Nanobody design against a Bsp6I family restriction endonuclease

The target was a Bsp6I family type II restriction endonuclease from Mycoplasmatota, possibly a single domain of it. The site lay mostly on β-strands, with one short loop, and mixed hydrophobic and charged side chains.

Target sequence: MQTSSFRRRKRRCNLKRWKKIQIKGTSNFNTDLTSFGPRSEFDILEFLRLDIDEDKFYCYRIDIDDLKKIMVNEKESFHAKHSTGQRPRFSIIKKIIIPKDCKEYAIIDLNTGEVIKS

Starting binder, a 115-residue nanobody: EVQLVESGGGLVQAGESLRLSCAASGSISSVIVMGWYRQPPGKQREGVAAIFFATHARYAESVKGRFAISKANAKNTVYLQMNSLRPEDTAVYYCKVSDLGGNYWGQGTQVTVSS

Co-folded model of the target and the binder:
Amino acid sequence: MQTSSFRRRKRRCNLKRWKKIQIKGTSNFNTDLTSFGPRSEFDILEFLRLDIDEDKFYCYRIDIDDLKKIMVNEKESFHAKHSTGQRPRFSIIKKIIIPKDCKEYAIIDLNTGEVIKS
Amino acid sequence: EVQLVESGGGLVQAGESLRLSCAASGSISSVIVMGWYRQPPGKQREGVAAIFFATHARYAESVKGRFAISKANAKNTVYLQMNSLRPEDTAVYYCKVSDLGGNYWGQGTQVTVSS
């Protein structure tokens, strides 16, 4: 009888809890160097990956629990740096998007303003 | 569903300024794009300015340097500051909001710029 994931998802939707969103974006598709404030509080990272050739944003959501586990260098996780007052600074593209084959949840055409759900 | 309330249109002389407002309300889960489109007399509707995730703005070439789009996060309200207005800016201006649930349009507000 395991519906705990369904119950947690259903409770979040049904409770209409406000999630705190941190937005970060890039100026190009293949590289970034994304920085986070020390001990900043957020639940979801919205990551906007700009493809300047297509003039589109590829949009990704990364849960804070998943972000906490990412090794920002050989010795330190995001959580370790962030929770102790340091500023994690690393590539979301190279450390998360590419290695985990993350799929965008939406693509935004910057010329038309259209939002295409994936 | 999303409800849009536009205001700020009117009749002005060339060179003057107007500020359009569009307040989005209702069941907004996540607003991705807010923007302004316009339909000049006898012409097709065209994009004017859009703001993406309340941070990135894009402008039609004809309005760059004269118009500025901004967003008040606390109200889900987007503004279009229109400076140095010209007769060719005469149009019905429409607010548009997009999220994952769809695209929503306002009813439009008339802007008329006399020479």
């Amino acid at each position: 009888m395991q519906t705990s994931s369904f119950r947690r998802r259903k409770r979040r939707c049904n409770l209409k809890r406000w999630k705190k969103i941190q937005i970060k974006g890039t100026s190009n598709f293949n590289t970034d160097l994304t920085s986070f404030g020390p001990r900043s509080e957020f639940d979801i990272l919205e990551f906007l990956r700009l493809d300047i050739d297509e003039d589109k944003f590829y949009c990704y959501r990364i849960d804070i629990d998943d972000l906490k586990k990412i090794m920002v260098n050989e010795k330190e996780s995001f959580h370790a740096k962030h929770s102790t007052g340091q500023r994690p600074r690393f590539s979301i593209i190279k450390k998360i998007i590419i290695p985990k084959d993350c799929k965008e949840y939406a693509i935004i055409d910057l010329n038309t303003g259209e939002v295409i759900k994936s | 569903e999303v409800q849009l309330v536009e205001s700020g249109g009117g009749l002005v002389q060339a060179g003057e300024s107007l500020r359009l407002s569009c307040a989005a309300s209702g069941s907004i889960s996540s607003v991705i794009v807010m923007g302004w489109y316009r339909q000049p007399p006898g012409k097709q509707r065209e994009g004017v300015a859009a703001i993406f995730f309340a941070t990135h703005a894009r402008y039609a070439e004809s309005v760059k340097g004269r118009f500025a789009i901004s967003k008040a996060n606390a109200k889900n309200t987007v503004y279009l500051q229109m400076n140095s207005l010209r007769p060719e800016d005469t149009a019905v201006y429409y607010c548009k909001v997009s999220d994952l649930g769809g695209n929503y349009w306002g009813q439009g507000t008339q802007v008329t710029v006399s020479s």

All structures and binding effects described here were computed rather than measured. Residues are numbered sequentially along each chain, not by an antibody scheme. Every change was made in the binder, and each mutant was built on and compared with the best design so far, called the reference.

1. I32R, F52V and L100D changed one residue in each of the binder's three CDR loops. Ile32 had touched target Ile108 and Val115; Phe52, target Ile108, Leu110 and Gly113; and Leu100, target Tyr105 and Lys117. The changes left the nanobody a weaker predicted binder. It could not be placed reliably, perhaps because two charges and a smaller side chain suited this largely nonpolar surface poorly.

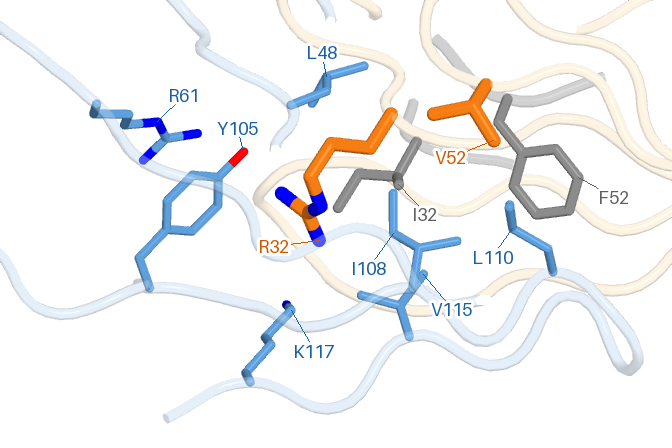
F52V and I32R near target Ile108, Leu110 and Val115, with old side chains gray, new ones orange and target residues blue. Throughout, dashed lines are the polar contacts of just the one model drawn; the discussion ignores those that don't recur across predictions.

2. R58M replaced a CDR2 arginine that formed a salt bridge with target Asp55 and lay against target Leu110. The computed effect on binding was unfavorable, and no dependable pose emerged. Methionine is long but uncharged, so the loss of the charge pair was the likely cause.

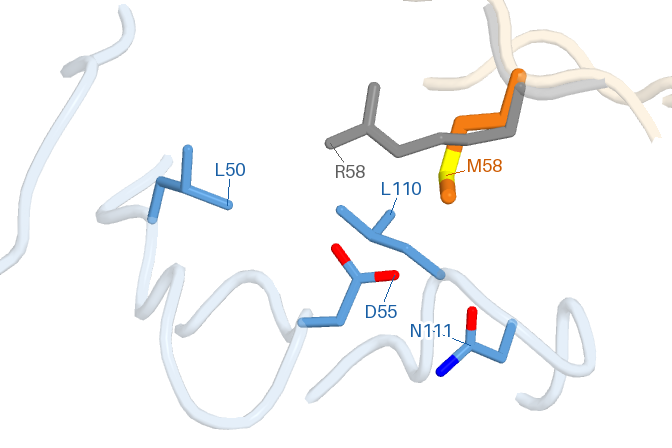
R58M beside target Asp55 and Leu110.

3. S30D, F53I and G101D came together. Ser30 in CDR1 and Gly101 in CDR3 had no steady partners, while Phe53 in CDR2 sat among target Ile23, Leu48, Cys59 and Ile108. The mutant's modelled grip loosened. Its placement was uncertain, but F53I was the natural suspect, as the only change to an established contact.

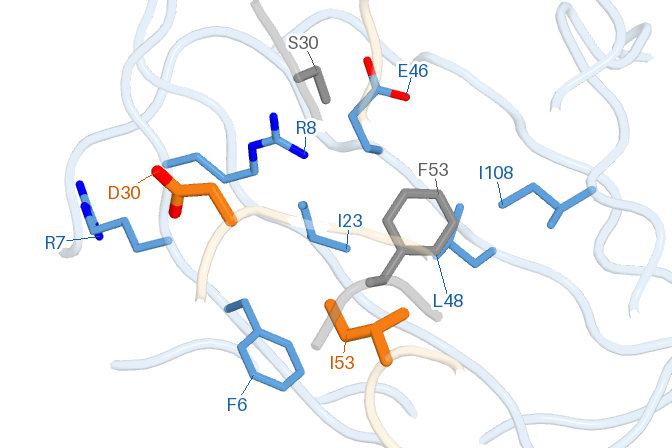
F53I and S30D with target Arg7, Ile23, Leu48 and Ile108.

4. F53I alone removed the ring that rested on target Ile23, Leu48, Cys59 and Ile108. The binder bearing it underperformed the reference in prediction and had no well-defined pose. This change was thus harmful without the two aspartates, suggesting that a branched aliphatic group could not cover the patch as a flat ring did.

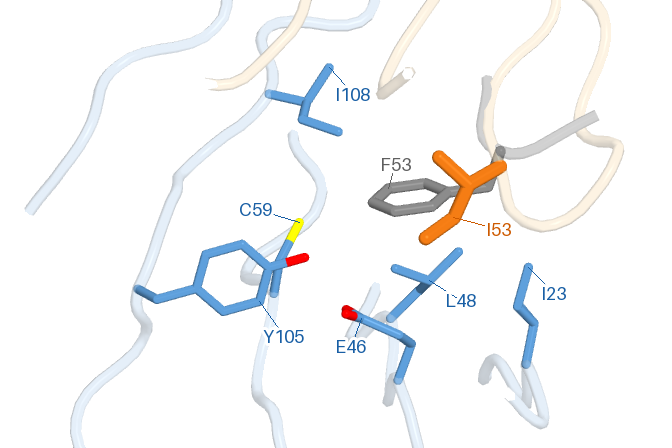
F53I among target Ile23, Leu48, Cys59 and Ile108.

5. F52K, F53L and H56V all fell in CDR2. The two phenylalanines had covered the target surface around Leu48, Ile108 and Leu110, and His56 had touched target Phe57. Versus the reference, the mutant was predicted to be the weaker binder. Its contacts could not be assigned. Losing three rings and bringing lysine to a nonpolar patch were both plausible costs.

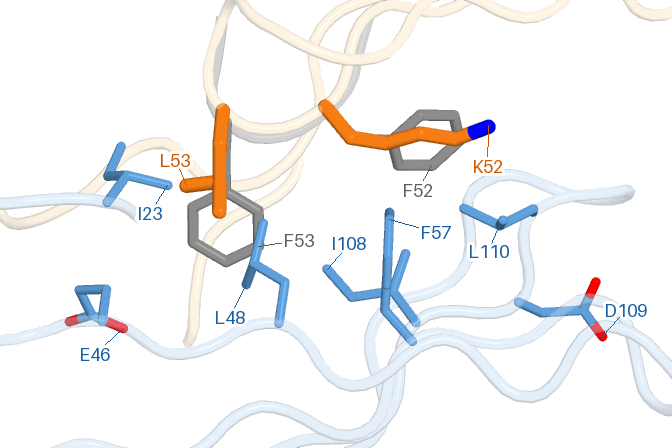
F53L and F52K near target Leu48, Ile108 and Leu110.

6. F53L, H56I and L100Q altered the residues facing the target's Leu48 patch, its Phe57, and its Tyr105 and Lys117, respectively. They left a binder expected to be weaker, with no settled position on the target. Reduced hydrophobic coverage may have been responsible, though no single change could be blamed.

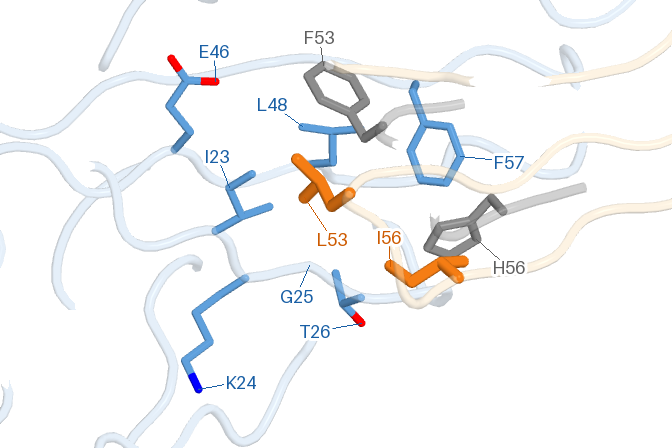
F53L and H56I near target Ile23, Leu48 and Phe57.

7. H56F replaced the CDR2 histidine whose only partner was target Phe57. The predicted effect on binding was strongly favorable, and this mutant became the reference. The pose shifted, with binder Phe56 keeping target Phe57 and also reaching target Ile23 and Leu48, while binder Phe53 gave up its contact with Ile23. A larger ring without polar nitrogens probably suited this hydrophobic cluster better, since it could be buried without giving up hydrogen bonds to water.

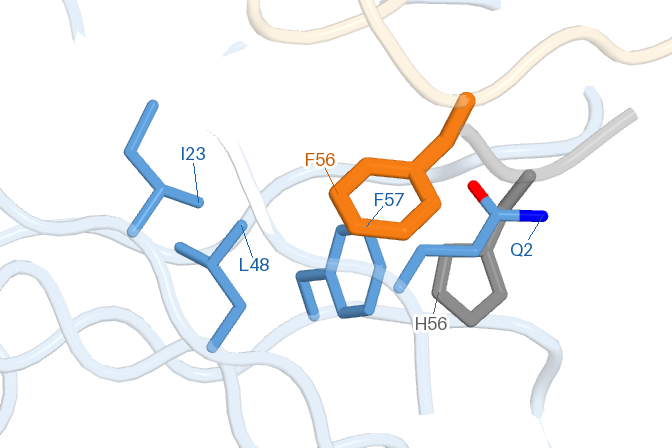
H56F with target Ile23, Leu48 and Phe57.

8. V33Y, T55S and D99L spanned the three CDRs. Val33 had rested on target Gly113, Thr55 had no lasting contact, and Asp99 had only grazed target Val115. The computed grip loosened sharply, and the pose became unreliable. Tyrosine may have been too bulky so close to the target backbone, although its effect was not isolated.

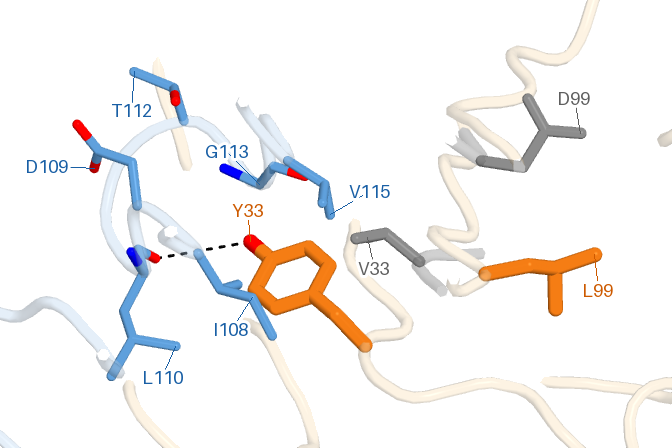
V33Y and D99L near target Ile108, Gly113 and Val115.

9. F52P, R58G and L100I changed the ring on target Ile108 and Leu110, the arginine paired with target Asp55, and the leucine on target Tyr105 and Lys117. The binder bearing them fell far short of the reference in prediction. No clear pose was found. Proline and glycine removed two contacting side chains and could also have distorted CDR2.

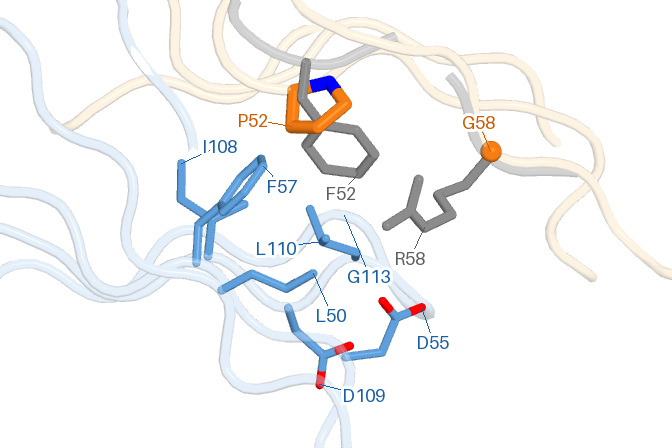
F52P and R58G near target Asp55, Ile108 and Leu110.

10. F53L replaced a ring that now lay against target Glu46, Leu48, Cys59 and Ile108. Versus the reference, the mutant was expected to be a much weaker binder, and it could not be positioned with confidence. Leucine had fared poorly like isoleucine, which implied that hydrophobicity alone was not enough here.

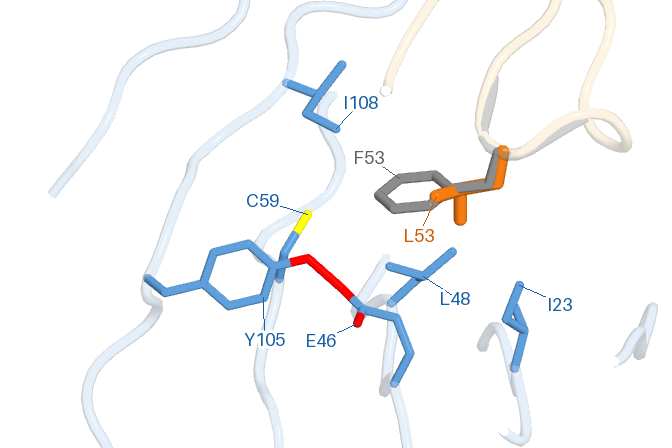
F53L among target Glu46, Leu48, Cys59 and Ile108.

11. V33A, F52P and F56Y were combined. Val33 had touched target Gly113; Phe52, target Ile108 and Leu110; and Phe56, target Ile23, Leu48 and Phe57. The changes left a far weaker predicted binder with unresolved contacts. Proline at 52 was again a plausible cause, so little could be concluded about the added hydroxyl at 56.

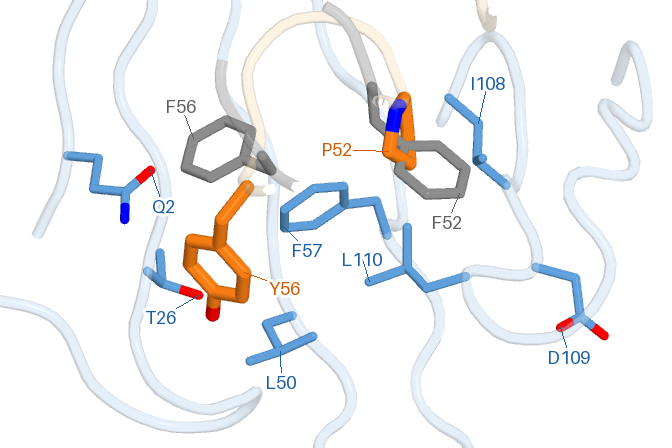
F52P and F56Y near target Phe57, Ile108 and Leu110.

12. A54S added a hydroxyl to a CDR2 residue with no consistent target contact. It had essentially no effect on computed binding and was not carried forward. Serine found no partner either, which probably explained the tolerance.

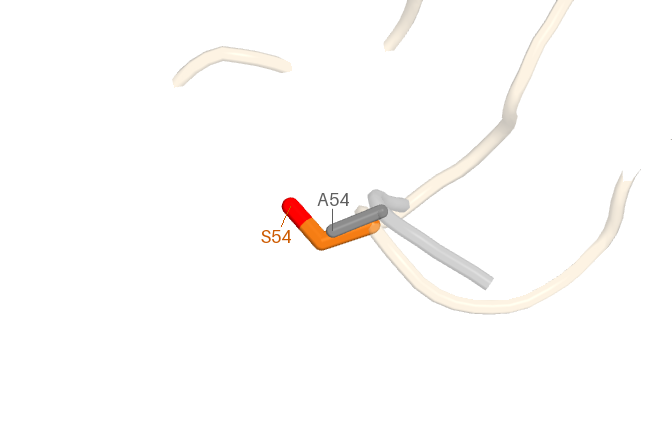
A54S, with no target residue close enough to be drawn.

13. V33W, F52Y and R58P affected the contacts with target Gly113, with target Ile108 and Leu110, and with target Asp55, respectively. The predicted grip loosened greatly, leaving no trustworthy pose. Crowding by tryptophan, a hydroxyl on a nonpolar surface and the missing salt bridge could each have contributed.

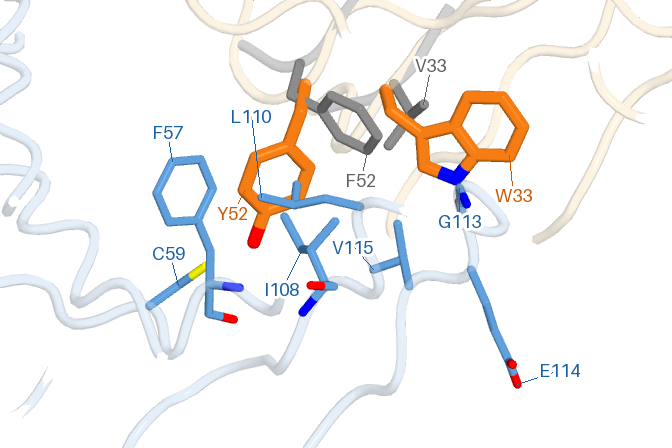
F52Y and V33W near target Ile108, Leu110 and Gly113.

14. F53Q put a polar amide in place of the ring on target Glu46, Leu48, Cys59 and Ile108. The binder bearing it badly underperformed the reference in the model, and its placement was uncertain. Together with isoleucine and leucine, glutamine pointed to a need for the size and flat shape of phenylalanine.

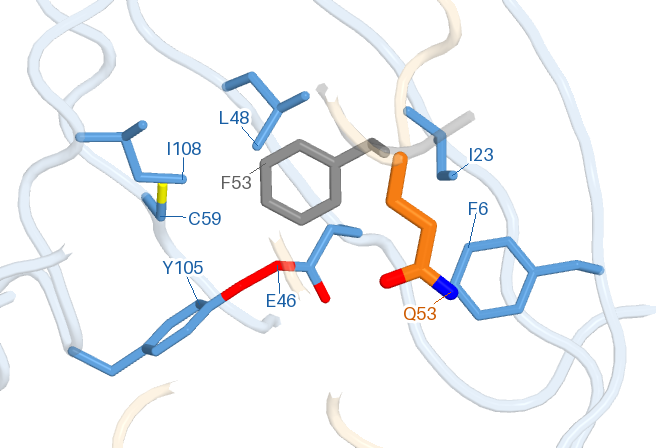
F53Q among target Glu46, Leu48, Cys59 and Ile108.

15. L100Y enlarged the CDR3 residue lying against target Tyr105 and Lys117. Versus the reference, the mutant was predicted to be much the weaker binder. The new tyrosine touched and hydrogen-bonded to target Tyr105, while a backbone hydrogen bond replaced the packing against target Lys117. These contacts did not explain so large a loss.

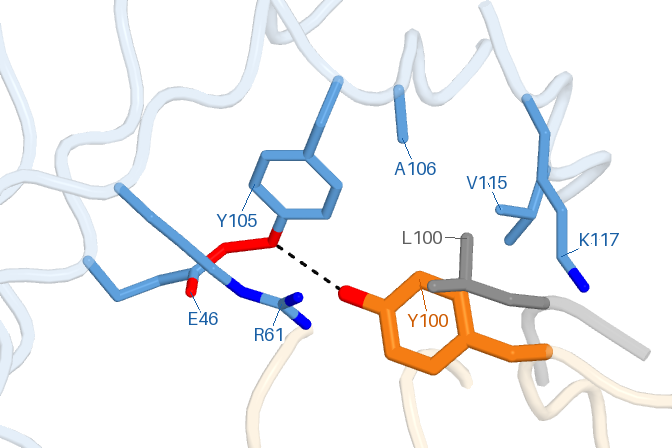
L100Y beside target Tyr105 and Lys117.

16. I32L, A57L and G101E came together. Ile32 had touched target Ile108 and Val115, whereas Ala57 and Gly101 had no regular partners. The changes left the nanobody a stronger predicted binder, and all three joined H56F in the new reference. Leu32 kept the same partners, Leu57 made no steady contact, and Glu101 formed a salt bridge with target Lys117. Elsewhere, binder Val33 gained contact with target Ile108, and binder Lys96 gained a hydrogen bond to the backbone of target Gly113. The new charge pair was an appealing explanation, but subtle repacking could also have helped, and no change was tested alone.

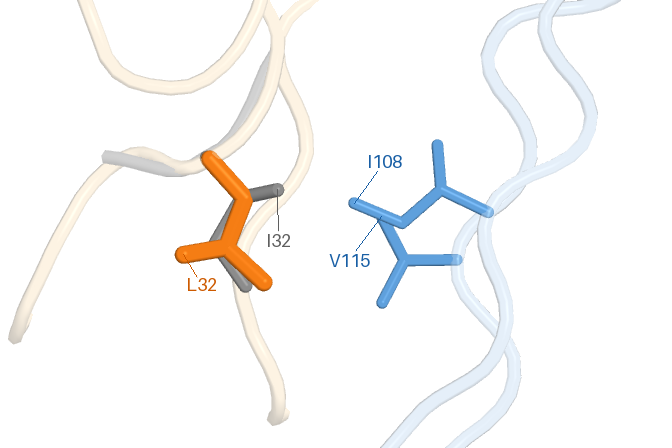
I32L beside target Ile108 and Val115.

17. V33A, F52Y and S98T were combined. Val33 had touched target Ile108 and Gly113, and Phe52 target Ile108 and Leu110. Ser98 in CDR3 had hydrogen-bonded to the backbone of target Gly113 and lain against target Val115. The modelled grip loosened markedly, and no reliable contacts could be read. Although each change was chemically modest, this region may have required a close fit.

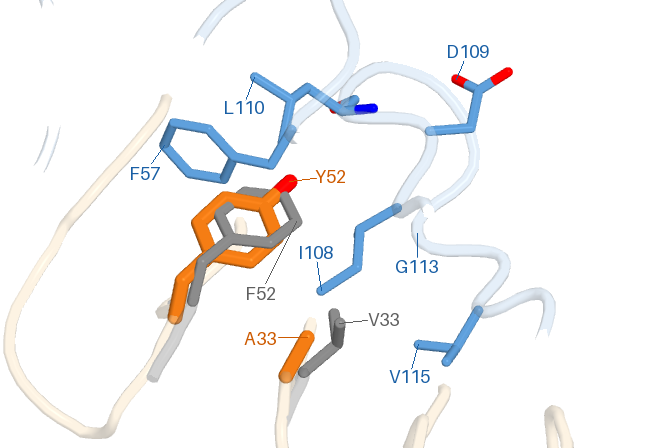
F52Y and V33A near target Ile108, Leu110 and Gly113.

18. F52L, S98N and L100N altered the residues facing target Ile108 and Leu110, target Gly113 and Val115, and target Tyr105 and Lys117, respectively. The computed effect on binding was strongly unfavorable, and the pose was poorly defined. Less nonpolar surface at 52 and 100, or a disturbed hydrogen bond at 98, might have accounted for it.

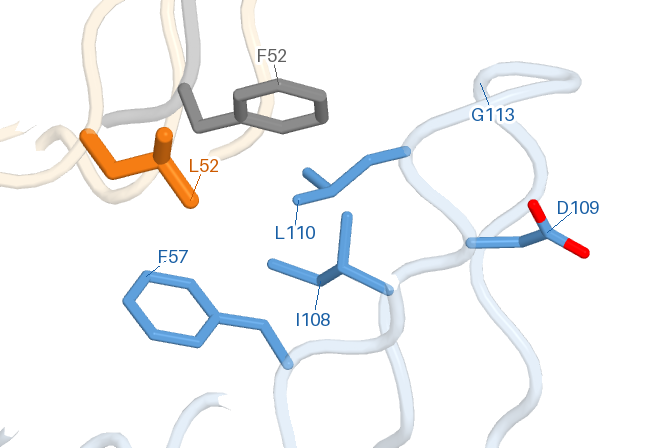
F52L near target Ile108 and Leu110.

The best design was mutant 16, which carried I32L, H56F, A57L and G101E. It was predicted to bind far better than the starting nanobody, and its interface was modelled with confidence.

Final sequence: EVQLVESGGGLVQAGESLRLSCAASGSISSVLVMGWYRQPPGKQREGVAAIFFATFLRYAESVKGRFAISKANAKNTVYLQMNSLRPEDTAVYYCKVSDLEGNYWGQGTQVTVSS

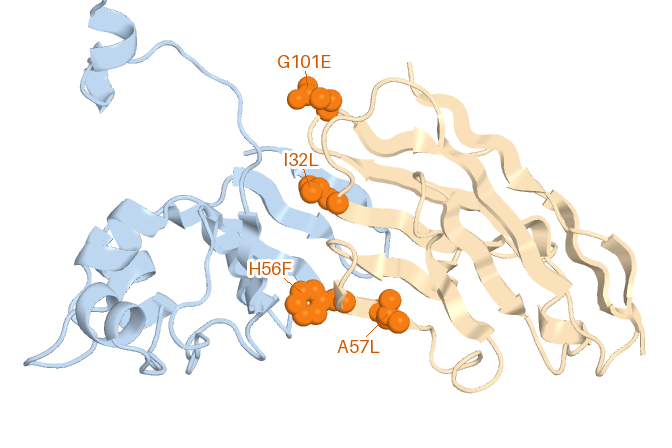
The whole final complex, with the target pale blue, the binder pale orange and side chains that differ from the start as orange spheres.

The predictions favored a binder that covered the target's hydrophobic strands with three CDR2 rings: Phe52 on target Ile108 and Leu110, Phe53 on target Ile23, Leu48, Cys59 and Ile108, and Phe56 on target Ile23, Leu48 and Phe57. Single changes supported phenylalanine at 53 and 56, while the case for 52 rested on combined changes. Aliphatic residues at binder positions 32, 33 and 100 extended the packing toward target Val115 and Tyr105.

Around this core, the favored design had complementary charges, with Arg58 facing target Asp55 and, on less direct evidence, Glu101 facing target Lys117. Binder Tyr37, Lys96, Ser98 and Asn103 supplied hydrogen bonds to the target backbone at Thr112, Gly113 and Val115. The predictions disfavored aliphatic or amide replacements at 53, removal of the charge at 58 and tyrosine at 100, as well as every tested combination that altered binder Val33, Phe52 or Ser98.